Mutating an antibody Fv against the KH-like domain of GTPase Der

The target is the KH-like domain of the GTPase Der from Trichodesmium erythraeum, and the binder is an antibody Fv. Every structure here is a computed model, and every effect on binding is predicted from those models rather than measured.

Starting Fv: VH: QVQLVQSGAEVKKPGASVKVSCKASGYTFTKYAIHWVRQAPGQGLEWMGRIFLKAGDTKYAPRLQDRVTMTRDTSTSTVYMELSSLRSEDTAVYYCARIGGSFGYFKHNNDYWGQGTTVTVSS VL: DVVMTQSPLSLPVTLGQPASISCKSSQSLLNQFGNNNLNWFQQRPGQSPRRLIYKASNRASGVPDRFSGSGSGTDFTLKISRVEAEDVGVYYCMQSYNGLPTFGQGTRLEIK

Target: RRVTTSVINEVLEEAISWNSPPTNRQGRQGKIYYGTQVTSKPPTIALFVNDPKRFPENYRRYIQSQFRQHLGFTGTPIRLLWRGKK

The predicted pose of the binder on its target:
């Protein structure tokens, strides 16, 4: 199953507004610039971020949960790829 | 129809605790967060915190974080807010709410509020 | 905490006339998606609050088009083009930028 980039980023924006990424010891916060679906078997969403190290496991699980609930992947594993800048 | 129905009014003495319930119906309970907002008599709205209902993750307003606890029971679709070490300034109407964002994808961009629970703290 | 400051705090209006309420935040509410995380709520006497505006300028479902929101960054405005009797109540702005929402003090709208 494939979901549009526009819908993915609407779900991302809402998810971040109610639970922002944590700030590390040096005062640096993770930023997610956008997401897009890169494959459908299994459903895989790439998230383009400033630094993947700024997203701890609990926050990654939060985003995954939001996608599963709001993109219609209930009961389906979703793979998230956290990609830094290049 | 989405409904949030709260428990009844409470009168408490200073130093006690209160636990207010909020029963949700008409939607998939674990899909949305529940927020708690209170309003002292004649005063404005104060956000107290929210709970994500699948994992139970909470975030509380810094002013209240030492005294407030939010929990849920997914089997009864009920959220609880407990406020301890009550003071007279905690006298307020307490609301639970589902406050959704609004996206083109989400047709249910409306918010839904409980009817409010009056908690009176007096000696 | 992000401080939200409303003005005026009391707003008497003649029926059928416009009304305008200002809300200023202590920091920018503009997110990385290009939207402002600013909401407006209405609370009619004796009722629970109701959201009117989200993302600074979008009306929630069922909100009459006489309500409009504008602004960006730190300065936001709610306008009612023609005040009706049912608009009596208190209006609150609320930011939802960083996962710790805060409300303005409220603006009491009354018919004079």
């Amino acid at each position: 199953r494939r979901v549009t980039t526009s819908v993915i980023n609407e779900v991302l924006e809402e998810a971040i507004s109610w639970n922002s990424p944590p700030t590390n010891r040096q005062g640096r916060q993770g930023k997610i610039y956008y997401g897009t679906q890169v494959t459908s078997k299994p459903p895989t969403i790439a998230l383009f971020v400033n630094d993947p190290k700024r997203f701890p496991e609990n926050y990654r699980r939060y985003i995954q949960s939001q996608f599963r609930q709001h993109l219609g992947f209930t009961g389906t594993p979703i793979r998230l790829l956290w990609r830094g800048k290049k | 129809q989405v409904q949030l129905v709260q428990s009844g009014a409470e009168v408490k003495k200073p130093g006690a605790s209160v636990k207010v319930s909020c029963k949700a119906s008409g939607y998939t309970f674990t899909k949305y967060a529940i927020h708690w907002v209170r309003q002292a008599p004649g005063q404005g709205l104060e956000w107290m915190g929210r709970i994500f209902l699948k994992a139970g993750d909470t975030k509380y307003a810094p002013r209240l974080q030492d005294r407030v606890t939010m929990t849920r029971d997914t089997s009864t679709s009920t959220v609880y807010m407990e406020l301890s070490s009550l003071r007279s300034e905690d006298t307020a109407v307490y609301y639970c709410a589902r406050i959704g964002g609004s996206f083109g994808y989400f047709k249910h961009n409306n918010d839904y509020w409980g009817q409010g629970t009056t908690v009176t703290v007096s000696s | 905490d992000v401080v939200m400051t409303q003005s005026p705090l009391s707003l008497p209006v003649t029926l059928g006339q416009p009304a305008s309420i200002s809300c200023k935040s202590s920091q920018s509410l503009l997110n990385q998606f290009g939207n402002n995380n600013l909401n407006w709520f209405q609370q009619r006497p004796g009722q629970s609050p109701r959201r009117l505006i989200y993302k600074a300028s979008n009306r929630a479902s069922g909100v009459p088009d006489r309500f409009s929101g504008s602004g960006s960054g730190t300065d936001f405005t709610l306008k009612i083009s023609r005040v009706e009797a049912e608009d009596v109540g208190v209006y609150y702005c609320m930011q939802s930028y960083n996962g710790l929402p805060t409300f303005g003090q409220g603006t009491r709208l009354e018919i004079k």

Numbering runs sequentially along each chain, not by an antibody scheme. Binder residues are labelled heavy or light.

The starting Fv sits across two helical stretches of the target. Heavy His35, heavy Ile99, light Ser96 and light Pro101 surround target Trp18. CDR-L1 gathers around target Glu13, while CDR-H3 reaches target Glu10, Glu14 and His70. Each trial mutates the best design so far, which I call the parent.

1. Re: light G99A, the Fv is predicted to bind far more loosely than the parent. Light Gly99, in CDR-L3, makes a backbone-to-backbone hydrogen bond with target Ser17. With alanine, the complex cannot be placed reliably, so there are no new contacts to interpret. The loop may need a backbone shape or a close approach that only glycine allows.

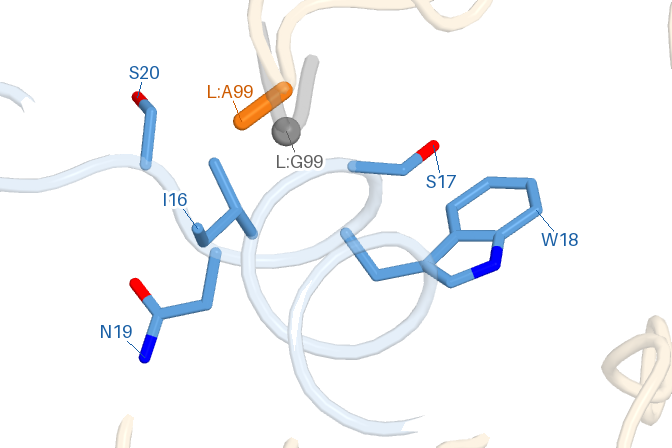
Light G99A beside target Ile16 through Ser20, with the old side chain gray, the new one orange and target residues blue. Each close-up shows one of several predicted models, with close polar atoms joined by dashes; some don't hold up in repeat predictions, and the text doesn't count them.

2. Due to light S96D, the modelled interaction is undermined. Light Ser96, also in CDR-L3, rests against target Trp18, whereas the aspartate hardly reaches that ring and the Fv docks differently. A likely reason is that a carboxylate is costly to bury beside an indole, where a small neutral side chain fits easily.

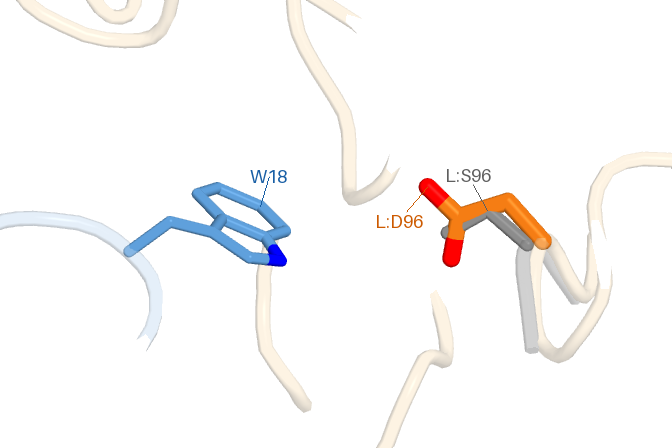
Light S96D near target Trp18, with the parent overlaid on the new pose.

3. Should heavy K54E be adopted, the target is expected to be held more tightly. Heavy Lys54, in CDR-H2, only grazes target Gln69. Glutamate hydrogen-bonds to target Ser65 and Gln69 and forms a salt bridge with target Arg68. Replacing a positive charge near an arginine with a negative one plausibly turns repulsion into attraction. This variant becomes the parent.

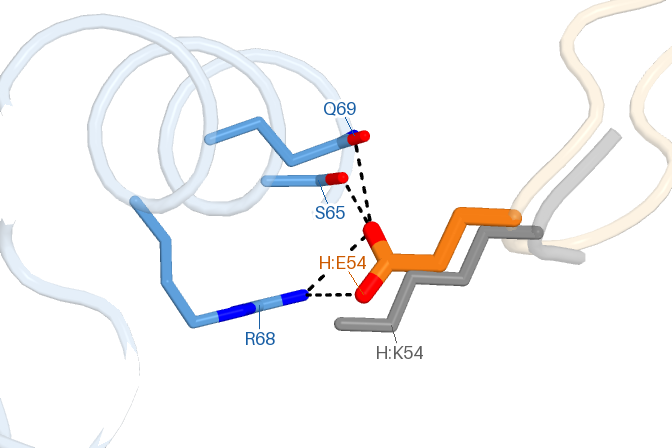
Heavy K54E with target Ser65, Arg68 and Gln69.

4. Now, when it comes to heavy K31T + heavy G101K, predicted binding stays about where it was. In CDR-H1, heavy Lys31 lies against target Gln69 and His70 and bonds to them through its backbone, while threonine only brushes them. In CDR-H3, heavy Gly101 has a backbone hydrogen bond to target Glu14, whereas lysine touches and bonds to target His70, and heavy Ser102 takes over target Glu14. Losses and gains may cancel, and neither mutation is kept.

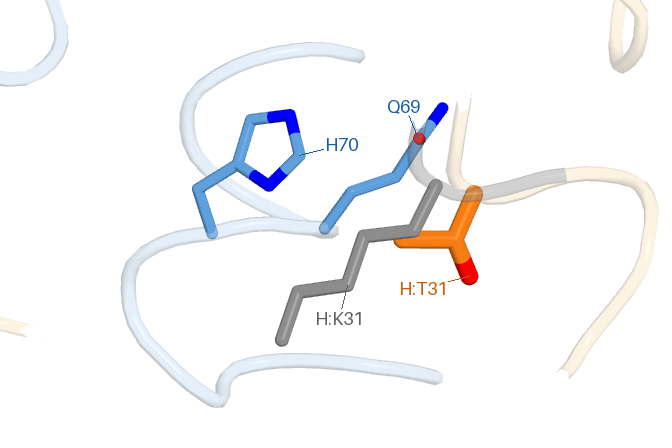
Heavy K31T with target Gln69 and His70.

5. As for heavy E54Y, the prediction is that the Fv probably binds more loosely. Tyrosine lies against target Ser65 and Gln69 instead of hydrogen-bonding to them, and a hydrogen bond replaces the salt bridge to target Arg68. Heavy Lys31 and Tyr32 also lose their packing against target His70, though other contacts appear. Charge seems more useful here than bulk, and the glutamate stays.

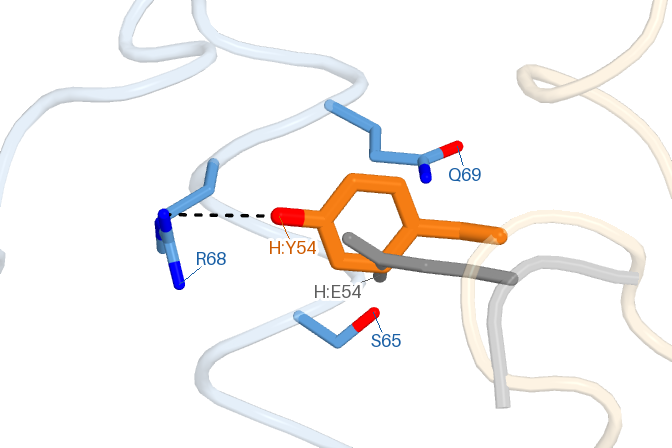
Heavy E54Y with target Ser65, Arg68 and Gln69.

6. Due to heavy Y32Q, the computed interaction is weakened. Heavy Tyr32, in CDR-H1, leans on target His70, which glutamine scarcely reaches. Heavy Glu54 also loses its hydrogen bonds to target Ser65 and Gln69, and new bonds elsewhere apparently do not compensate. The aromatic ring may both cover the histidine and steady the neighbouring loops.

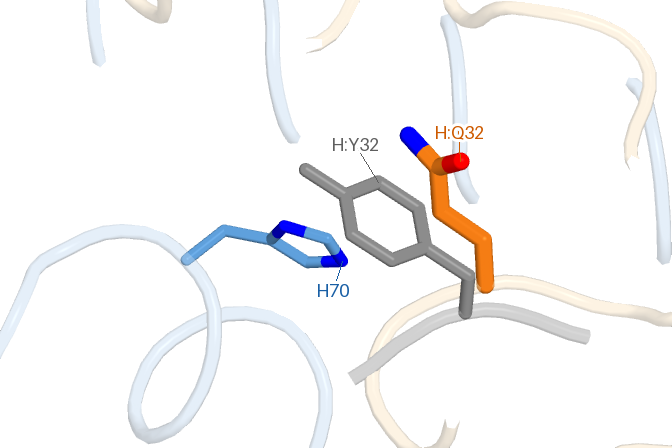
Heavy Y32Q with target His70.

7. Should heavy K31I be adopted, the target is predicted to be held about as tightly as before. Isoleucine keeps the backbone hydrogen bond to target His70 but gives up lysine's packing and the bond to target Gln69. Meanwhile CDR-H3 gains contact with target His70 and loses a bond to target Glu14. Together with trial 4, this suggests that the lysine side chain is dispensable. The parent is unchanged.

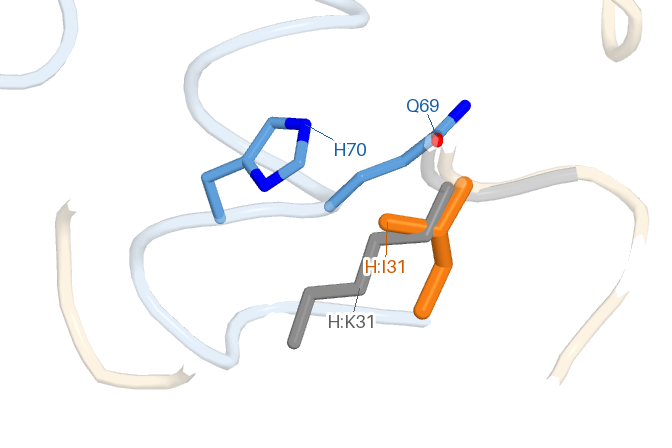
Heavy K31I with target Gln69 and His70.

8. When it comes to heavy A55I + light N37R, predicted binding gets better. Heavy Ala55, in CDR-H2, has no lasting contact, while isoleucine reaches the ring of target Tyr62. Light Asn37, in CDR-L1, only skims target Glu13 and Ser17. Arginine lies against both, hydrogen-bonds to the serine and forms salt bridges with target Glu13 and Glu14, although heavy Gly101 loses its bond to the latter. A long cation suits this acidic patch and a larger aliphatic group suits the ring, so neither can take sole credit. Both are carried forward.

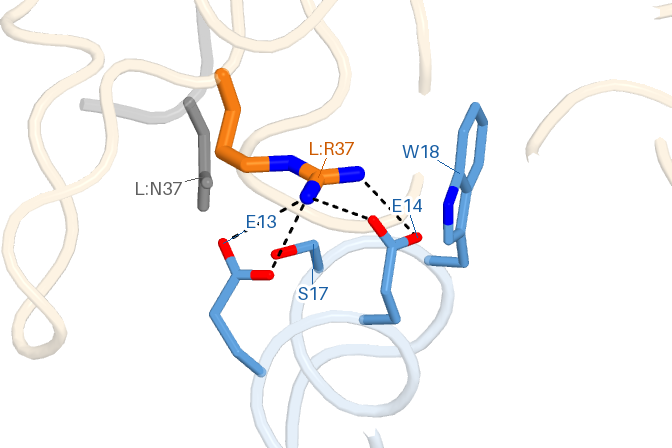
Light N37R with target Glu13, Glu14, Ser17 and Trp18.

9. Re: heavy E54K + light R37N, the Fv is expected to bind far more loosely. These reversions remove the side chains that form salt bridges with target Arg68, Glu13 and Glu14, and no trustworthy docking emerges. Heavy Ile55 is still present, so it evidently cannot make up for the pair, but the loss cannot be divided between them.

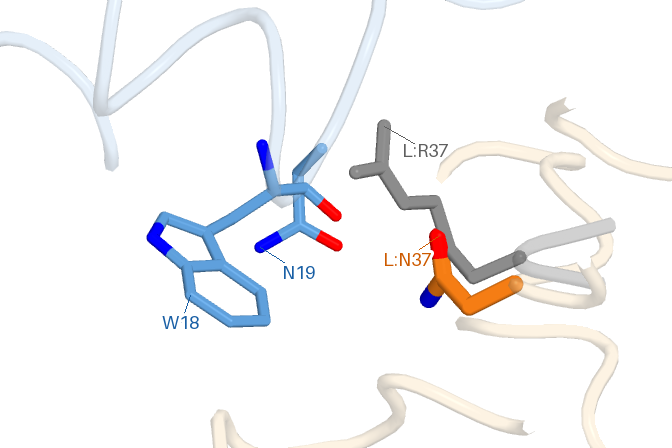
Light R37N with target Trp18 and Asn19, the parent overlaid on the new pose.

10. Owing to heavy H35W + light R37T, the modelled interaction is badly undermined. Threonine keeps none of the arginine's contacts with target Glu13, Glu14 and Ser17. Heavy Trp35, in CDR-H1, touches target Trp18 as the histidine does, but the Fv shifts and heavy Lys31 and Tyr32 no longer press on target His70. Lost charge pairing and crowding by the larger ring could both contribute.

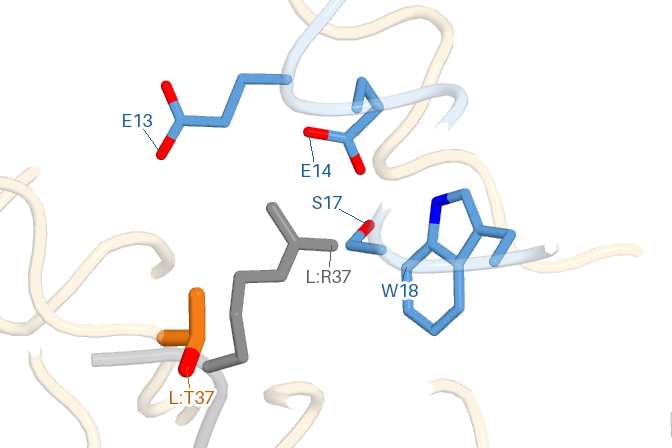
Light R37T with target Glu13, Glu14, Ser17 and Trp18.

11. Should heavy E54N + light F33L be adopted, the target is predicted to be held far more weakly. Heavy Asn54 still touches target Gln69 but lacks the glutamate's hydrogen bonds and salt bridge. Light Phe33, in CDR-L1, covers target Leu12, Glu13 and Ile16, whereas leucine meets target Asn9, Glu13 and Tyr34. The variant thus gives up both a charge pair and cover for a hydrophobic patch, and either could be the larger cost.

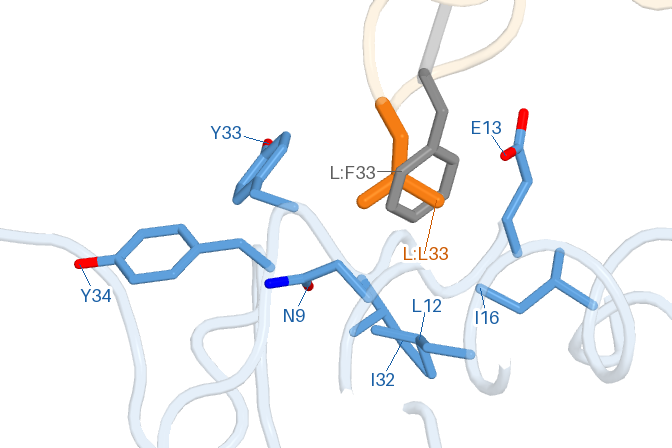
Light F33L with target Asn9, Leu12, Glu13, Ile16 and Ile32 through Tyr34.

12. Now, when it comes to heavy F103S, computed binding gets slightly better. Heavy Phe103, in CDR-H3, contacts target Val11, Glu14 and His70, while serine sits against target Glu10 and Val11. The contacts do not clearly explain the gain, though a small polar group may be more comfortable among these glutamates. This variant becomes the parent.

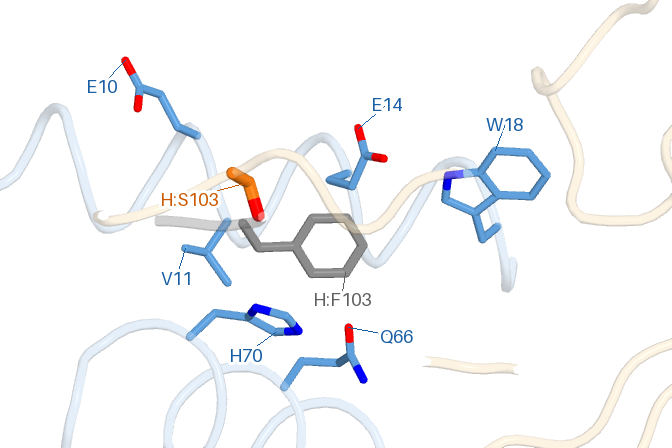
Heavy F103S with target Glu10, Val11, Glu14, Trp18, Gln66 and His70.

13. Regarding heavy G100L + heavy S103G, the Fv is predicted to bind much like the parent. Heavy Gly100 is in marginal contact with target Glu14 and Trp18, and leucine finds no steady partner. Heavy Gly103 loses the serine's packing and only grazes target Glu10. New contacts from CDR-H2 to target Asn19 and Gln69 may compensate, or these CDR-H3 side chains may simply matter little. Neither mutation is kept.

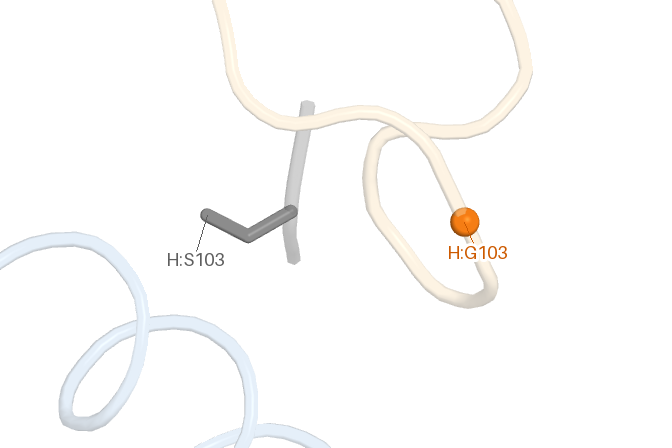
Heavy S103G, with the parent overlaid on the new pose and no target residue close enough to draw.

14. Due to light G99L, the predicted interaction is severely weakened. Leucine touches target Ser20, but the glycine's backbone bond to target Ser17 is gone, and heavy Arg50 and Phe52 lose contacts with target Asn19. Since alanine also fares very badly, the problem is probably having any side chain here.

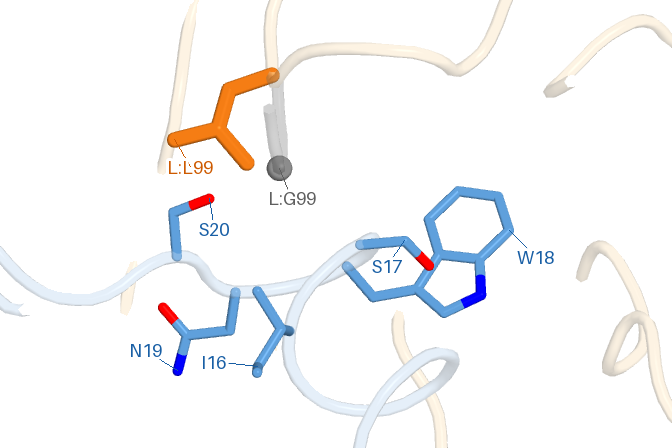
Light G99L beside target Ile16 through Ser20.

15. Should heavy G104N + light P101Y be adopted, the target is expected to be held far more weakly. Light Pro101, in CDR-L3, lies against target Trp18, whereas tyrosine instead hydrogen-bonds to the backbone of target Ser17. Heavy His35 also leaves the tryptophan, as heavy Tyr32 and Ala33 meet it. In CDR-H3, heavy Gly104 skims target Val7, Glu10, Val11 and His70, and asparagine skims only the glutamate. A disturbed tryptophan pocket is a plausible cause, but losing the glycine may matter too.

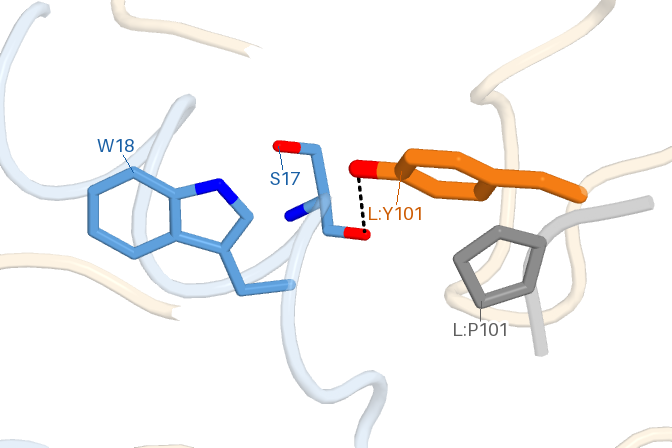
Light P101Y with target Ser17 and Trp18.

The best design overall comes from trial 12. It carries heavy K54E + heavy A55I + heavy F103S + light N37R and is predicted to bind far better than the start.

Final Fv: VH: QVQLVQSGAEVKKPGASVKVSCKASGYTFTKYAIHWVRQAPGQGLEWMGRIFLEIGDTKYAPRLQDRVTMTRDTSTSTVYMELSSLRSEDTAVYYCARIGGSSGYFKHNNDYWGQGTTVTVSS VL: DVVMTQSPLSLPVTLGQPASISCKSSQSLLNQFGNNRLNWFQQRPGQSPRRLIYKASNRASGVPDRFSGSGSGTDFTLKISRVEAEDVGVYYCMQSYNGLPTFGQGTRLEIK

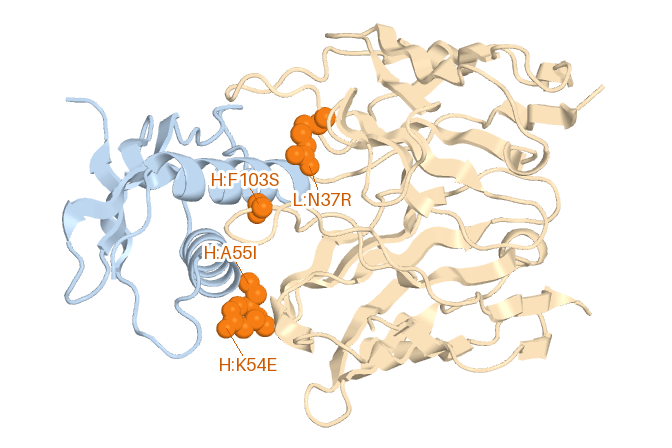
The whole final complex, with the target pale blue, the binder pale orange and side chains that differ from the start as orange spheres.

So what does this target want? The predictions favor complementary charge on both helices: glutamate at heavy 54 facing target Arg68, Ser65 and Gln69, and arginine at light 37 facing target Glu13 and Glu14. They also favor an aromatic ring at heavy 32 against target His70. Isoleucine at heavy 55 on target Tyr62 and phenylalanine at light 33 over target Leu12 and Ile16 look useful, although they, like the arginine, are only tested alongside other mutations.

Around target Ser17 and Trp18, the predictions favor a close, undisturbed fit: glycine at light 99, a small neutral residue at light 96 and, less certainly, heavy His35 and light Pro101. Heavy 31 appears tolerant, and heavy 103 slightly prefers serine to phenylalanine. For predicted affinity, the changes to avoid are removing the salt bridges, adding charge or bulk around target Trp18, and giving light Gly99 a side chain.